Designing a minibinder against a Rosistilla peptidase-domain protein

A short helix with exposed hydrophobic side chains, set among charged residues, poses a mixed chemical problem: a binder must cover greasy surface while accommodating groups that are costly to remove from water. Here that site belongs to the Peptidase S24/S26A/S26B/S26C domain-containing protein from Rosistilla, and the binder is a helical minibinder of 81 residues. Nothing here is assayed; all structures and effects on binding are a model's predictions.

Target sequence: MIRPTYMPGDWVVYRKSKTGPLPGPHAQQVHPSPKGEQYSYVVEKYWVVKQVFSDGRLLLKTRRGREHIIDSADPGLRLAGFLRRWMHRDSYTIIEKLTRDSGSSPTISHEA

Starting binder: ENYSPKEKEARRNALLDAKQEEIGKELKKLPKRPSKKQKEKFKKDVKKELRYAFKNELGFSDKKIEDPLEFADKDFFEKNL

Predicted structure:
Amino acid sequence: MIRPTYMPGDWVVYRKSKTGPLPGPHAQQVHPSPKGEQYSYVVEKYWVVKQVFSDGRLLLKTRRGREHIIDSADPGLRLAGFLRRWMHRDSYTIIEKLTRDSGSSPTISHEA
Amino acid sequence: ENYSPKEKEARRNALLDAKQEEIGKELKKLPKRPSKKQKEKFKKDVKKELRYAFKNELGFSDKKIEDPLEFADKDFFEKNL
Repeated sequence: MIRPTYMPGDWVVYRKSKTGPLPGPHAQQVHPSPKGEQYSYVVEKYWVVKQVFSDGRLLLKTRRGREHIIDSADPGLRLAGFLRRWMHRDSYTIIEKLTRDSGSSPTISHEA
Repeated sequence: ENYSPKEKEARRNALLDAKQEEIGKELKKLPKRPSKKQKEKFKKDVKKELRYAFKNELGFSDKKIEDPLEFADKDFFEKNL
């Protein structure tokens, strides 16, 4: 399997599978569990690659300013195609602005 | 038929992913150095397909459809053709 190559600044989609009693507002492909007590669903996240580590991990930045470390081979991770970049461009642009502002001057981080 | 906001979002995302994949396959059919005529035909065909899908499957108005097509010029066609 060829490992995807990511660069700092790349716009990505990260699909997370979740199980819980109620899906969130962004949940997709909601399926009840066999016993009907829990739901299995998918949540998509629209993040920007901040840093690529030499061991193949990525530092991903979110629109709320949080950072996540994800293996570049994670099957839920992919580059955003142009239609997805268009659809979620506001989220990606916010992340890019947060990155520039953090590097330009000291700013108290927001926790949302 | 009325779908919930979550179902509408999932349908839209599936459509966009399917169209992205189809367009990617069509891009790969072009030669390494396509002629100006081949580039213009490809752009015209992709935009026609996207207008149809946005209007008929997503219910976009004609004005709303132009935004993603303008984005595609800078974000997709200029980068790949």

Every change is in the binder. Each mutant is made from the best design so far and compared with it.

Problem: What happens with Asn13Gly in helix 1 and Ala72Gly in helix 3?

Solution: The pair is predicted to weaken binding greatly and is dropped. Binder Asn13 originally rests against target Arg84, and binder Ala72 against target Phe82, but the mutant cannot be placed reliably. Glycine removes these side chains and may also loosen the helices; neither change can be blamed alone.

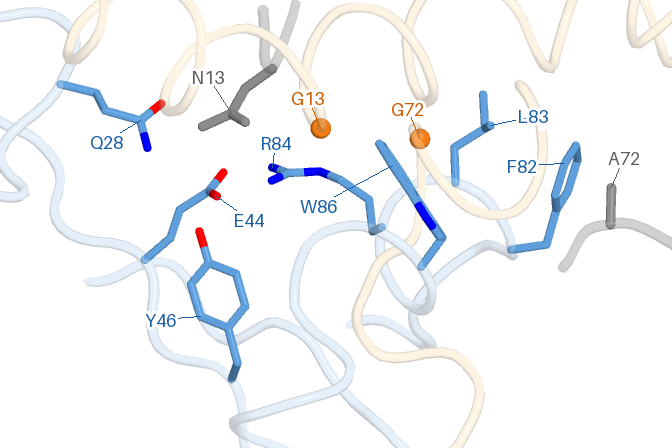
Asn13Gly and Ala72Gly on the earlier pose, with old side chains gray, new ones orange, and target residues, including Phe82 and Arg84, blue. Here and below, any dashes link polar atoms that lie close in one sampled model; a bond that most other predictions lack is treated as absent in the text.

Problem: How does Lys19Met in helix 1 fare?

Solution: It is predicted to be neutral and is not kept. Lysine only grazes target Leu83, whereas methionine settles against it, but the added hydrophobic contact brings no evident gain.

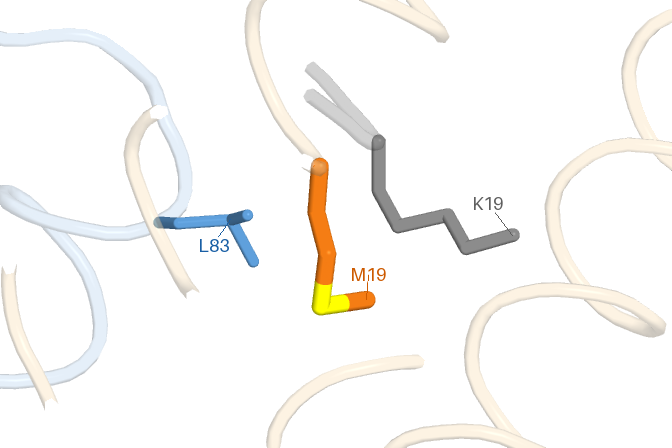
Lys19Met beside target Leu83.

Problem: What follows from Ile23Val in helix 1 with Phe60Ile in a loop?

Solution: This mutant scores far below the starting design and is discarded. Beforehand, binder Ile23 meets target Phe82 and binder Phe60 meets target Trp86; afterward, the bound arrangement is uncertain. The smaller replacements may cover these rings poorly, though their effects cannot be separated.

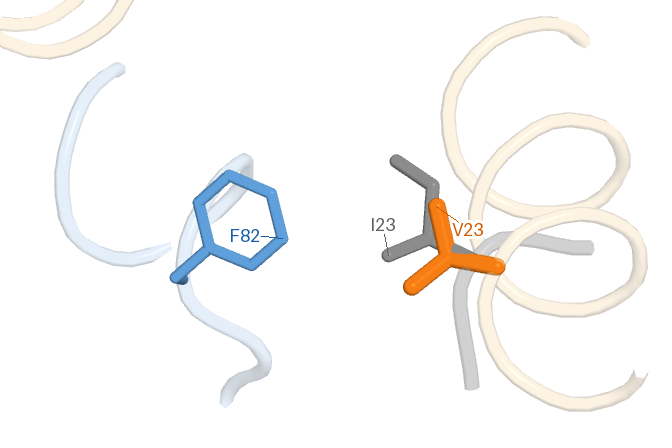
Ile23Val on the earlier pose, with target Phe82.

Problem: What do Asp17Gln in helix 1 and Asp67Glu in helix 3 do together?

Solution: They are predicted to impair binding, so the aspartates stay. Binder Asp17 forms salt bridges with target Arg78 and Arg84, despite the nearby negative charge of target Glu44; glutamine merely lies against target Arg78. Binder Asp67 hydrogen-bonds to target Trp86 and pairs with target Arg89, whereas glutamate only rests on the tryptophan. Binder Phe54 also loses target Trp86, and binder Phe71 loses target Arg89. Lost charge pairing at either position could contribute.

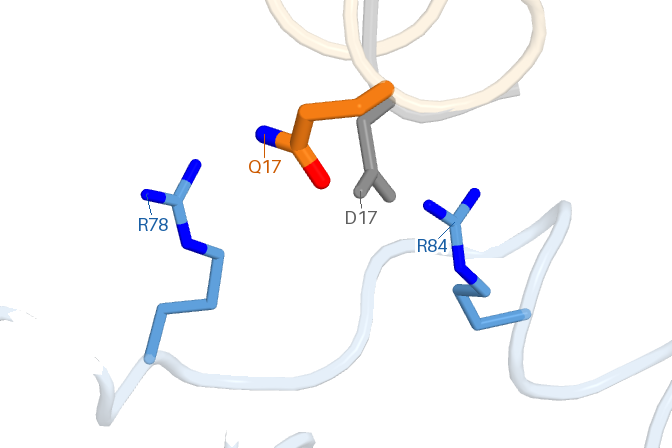
Asp17Gln with target Arg78 and Arg84, the old binder overlaid on the new pose.

Problem: What is the effect of Glu9Asp and Gly24Asn, both in helix 1?

Solution: The pair is predicted to strengthen binding, and the mutant becomes the best design so far. Neither position touches the target consistently, before or after, so their contacts do not explain the gain. Both changes are carried forward.

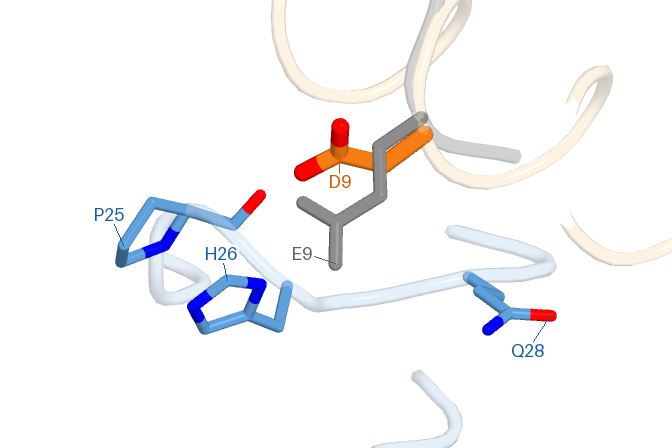
Glu9Asp with target Pro25, His26 and Gln28.

Problem: How does Lys19Met fare on this new background?

Solution: It is predicted to be deleterious, and lysine stays. Methionine again turns a glancing contact with target Leu83 into a fuller one, which leaves the decline unexplained. The same change can fare differently in closely related designs.

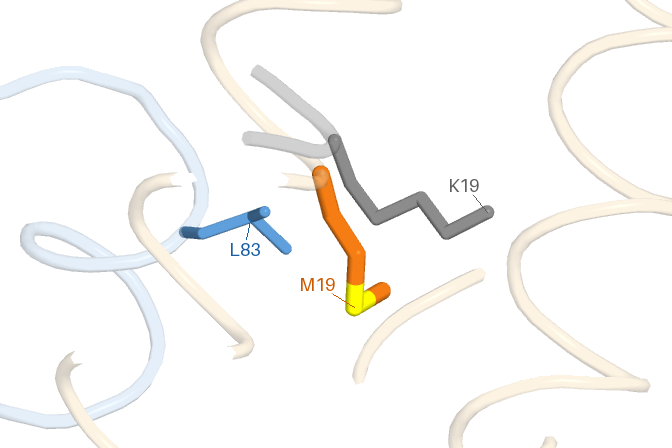
Lys19Met next to target Leu83.

Problem: What does the charge reversal Lys6Glu, early in helix 1, do?

Solution: The mutant is predicted to bind more weakly and is set aside. In the best design so far, lysine lies against target Pro25, while glutamate only brushes target His26. Losing the proline contact may be the cost.

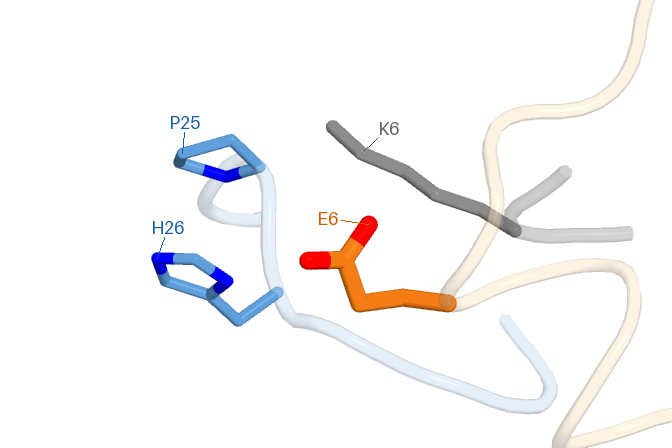
Lys6Glu with target Pro25 and His26, the old binder overlaid on the new pose.

Problem: What comes of Leu50Ala in helix 2?

Solution: It is predicted to impair binding severely, so leucine is retained. Leucine sits against target Phe82 and Leu83, whereas alanine scarcely reaches the latter. Other contacts shift: binder Val46 meets target Phe82 and binder Phe54 meets target Leu83, while binder Asp67 loses its hydrogen bond to target Trp86. The neighbors apparently cannot replace leucine's hydrophobic bulk.

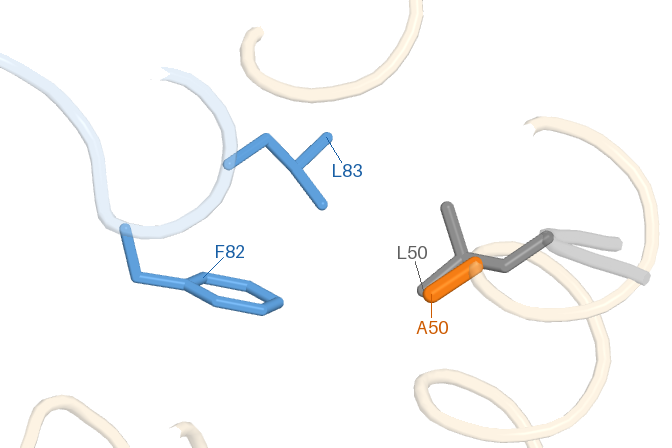
Leu50Ala with target Phe82 and Leu83.

Problem: How does a mutant with Lys6Leu and Asp17Tyr in helix 1 compare?

Solution: It scores far below the best design so far and is dropped. Leucine gives up the contact with target Pro25. Tyrosine touches target Arg78 and Arg84 and hydrogen-bonds to the former, but being uncharged it forms no salt bridge. Binder Asn13 also loses target Arg84. Either change, or both, may be responsible.

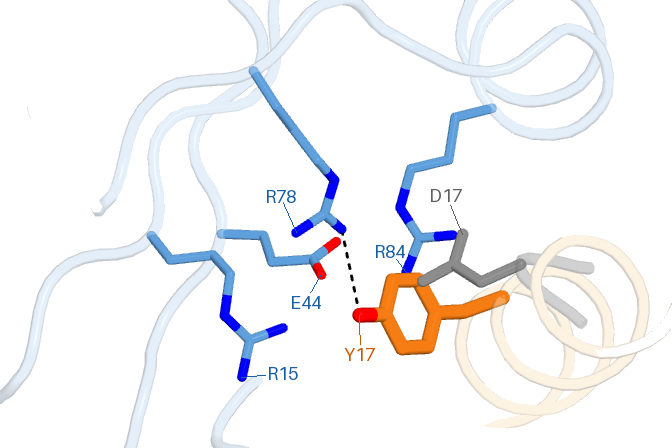
Asp17Tyr among target Arg15, Glu44, Arg78 and Arg84.

Problem: What about Lys6Gly with Asp9Asn, also in helix 1?

Solution: The pair is predicted to leave binding about the same and is not adopted. Glycine makes a main-chain hydrogen bond with the backbone of target Pro25, and asparagine lightly touches target His26. The new bond may make up for the lost lysine contact.

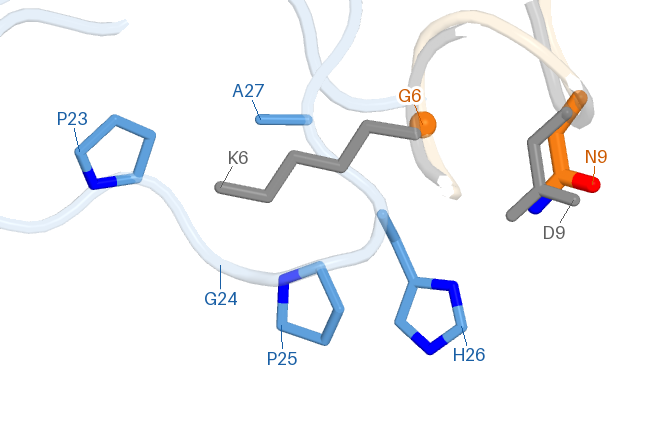
Lys6Gly and Asp9Asn beside the target stretch from Pro23 to Ala27.

Problem: What results from Phe71Ile and Phe76Leu in helix 3?

Solution: The mutant is predicted to bind much more weakly, and both phenylalanines stay. Binder Phe71 spans target Arg85, Trp86 and Arg89; isoleucine reaches target Phe82 and Trp86 but neither arginine. Binder position 76 still touches target Phe82, while binder Asp67 loses its bonds to target Trp86 and Arg89. Flat rings suit both aromatic and arginine neighbors, which may explain the combined loss.

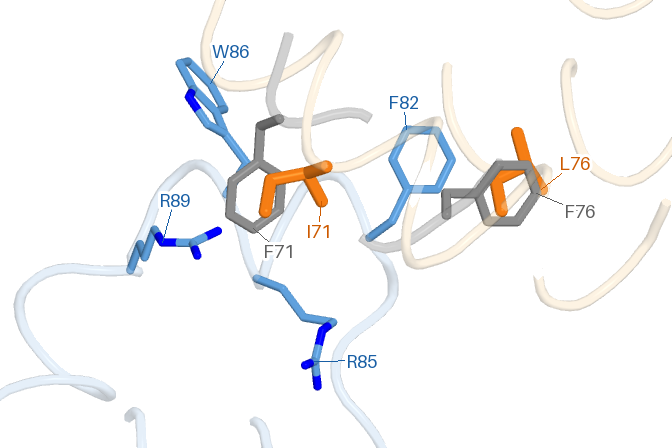
Phe71Ile and Phe76Leu with target Phe82, Arg85, Trp86 and Arg89.

Problem: How do Asn13Ser in helix 1 and Phe71Tyr in helix 3 fare?

Solution: Together they are predicted to weaken binding and are not kept. In the best design so far, binder Asn13 hydrogen-bonds to target Glu44 and rests on target Arg84; the shorter serine makes only faint contacts. Tyrosine keeps the same partners as phenylalanine. This suggests a loss at binder position 13, though a cost from the tyrosine hydroxyl cannot be excluded.

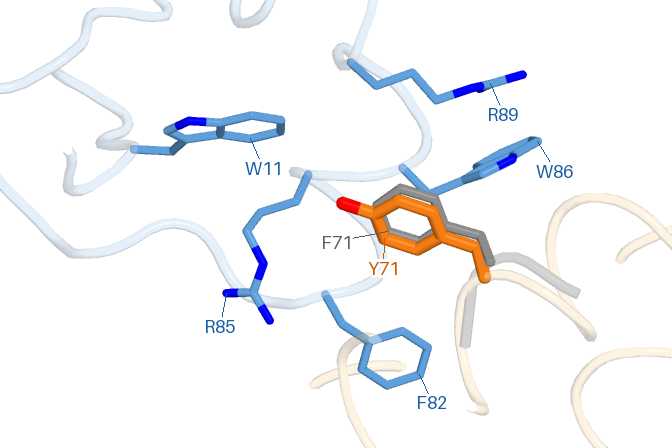
Phe71Tyr with target Trp11, Phe82, Arg85, Trp86 and Arg89.

Problem: What happens with Leu16Met and Gln20His in helix 1?

Solution: The pair is predicted to be strongly deleterious and is discarded. Methionine preserves leucine's contacts with target Leu83 and Met87. Histidine stays against target Gly81 and Phe82 but lacks glutamine's hydrogen bonds to the target backbone at Phe82 and Leu83. Backbone amides at the start of a helix need outside partners, so this loss is a plausible cause, although neither change is tested alone.

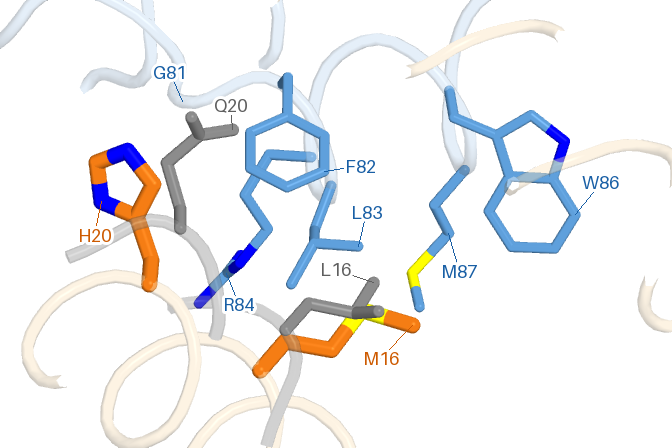
Gln20His and Leu16Met with target residues including Gly81, Phe82, Leu83 and Met87.

Problem: What does Pro68Met in helix 3 do?

Solution: It is predicted to improve binding and joins the best design so far. Proline touches only target Trp86, while methionine also reaches target Leu83. In addition, binder Phe54 gains target Leu83 and binder Lys64 gains target Trp86. The longer, flexible side chain probably fills this hydrophobic space better, and removing proline may also ease the helix.

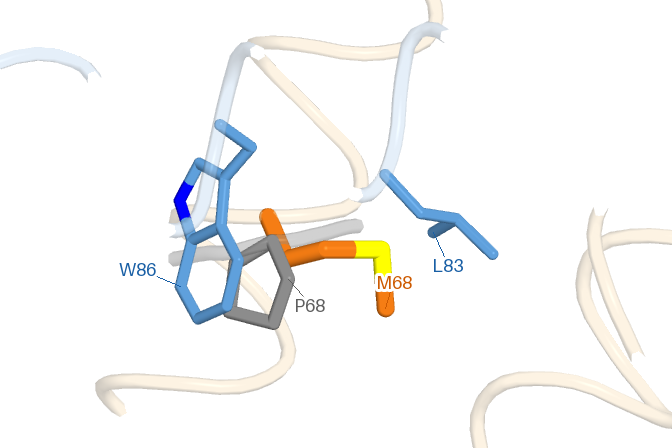
Pro68Met with target Leu83 and Trp86.

Problem: What is the effect of Lys64Arg in helix 3?

Solution: It scores about level with the best design so far, and lysine stays. Either long, positive side chain lies against target Trp86, apparently serving equally well.

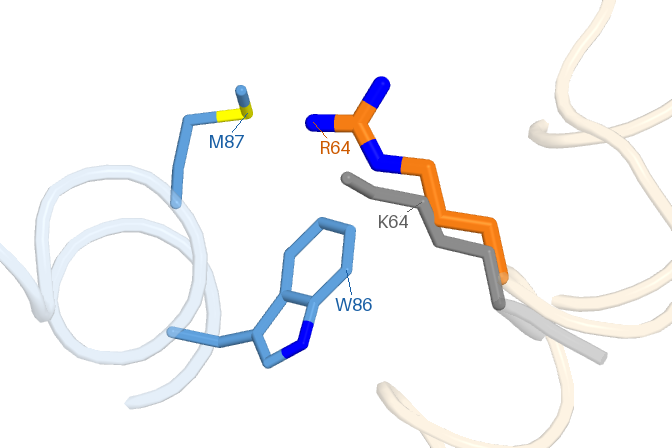
Lys64Arg with target Trp86 and Met87.

Problem: How does Asp17Tyr in helix 1 fare by itself?

Solution: It is predicted to weaken binding and is not adopted. Tyrosine contacts target Arg15, Arg78 and Arg84, with a hydrogen bond to Arg78, but aspartate's salt bridges disappear. Binder Asn13 loses target Glu44 and Arg84, and binder Met68 loses target Leu83. Even a new salt bridge from binder Glu21 to target Arg78 seems insufficient, suggesting that a compact, negative side chain suits binder position 17.

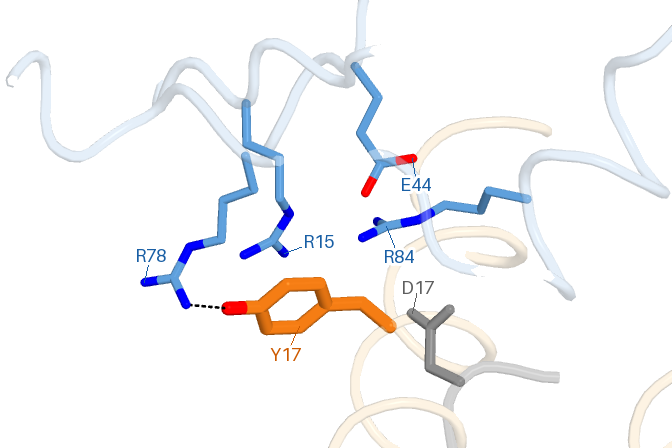
Asp17Tyr with target Arg15, Glu44, Arg78 and Arg84.

The best design overall carries Glu9Asp, Gly24Asn and Pro68Met. It is predicted to bind much more tightly than the starting design, with a confidently modelled interface.

Final binder: ENYSPKEKDARRNALLDAKQEEINKELKKLPKRPSKKQKEKFKKDVKKELRYAFKNELGFSDKKIEDMLEFADKDFFEKNL

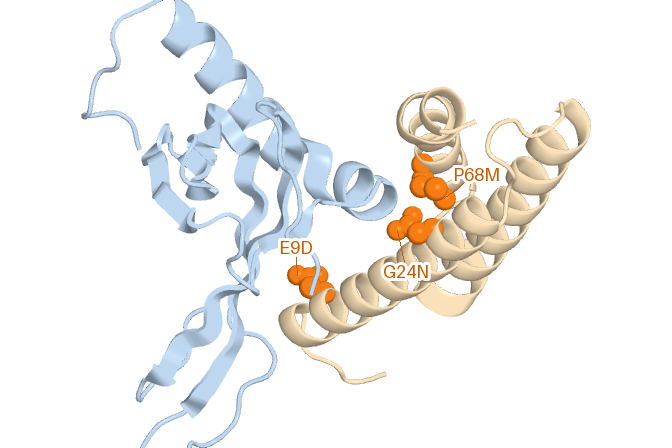
The final complex, with the target pale blue, the binder pale orange, and side chains that differ from the start as orange spheres.

The predictions favor generous hydrophobic cover for target Phe82, Leu83 and Trp86. The clearest evidence is for leucine at binder position 50 and methionine at 68. Paired changes also support keeping binder Ile23, Phe60, Phe71, Ala72 and Phe76, without establishing each one's share. Binder Asp9 and Asn24 are favored together, for no reason visible in their contacts.

Around this patch, the predictions favor well-fitted polar partners. Binder Asp17 pairs with target Arg78 and Arg84. On less direct evidence, binder Gln20 satisfies the backbone at the start of the target helix, binder Asn13 bonds to target Glu44, and binder Asp67 engages target Trp86 and Arg89. The predictions disfavor shrinking the central hydrophobic side chains, putting glycines into the main helical contact surface, and trading salt bridges or backbone hydrogen bonds for extra bulk.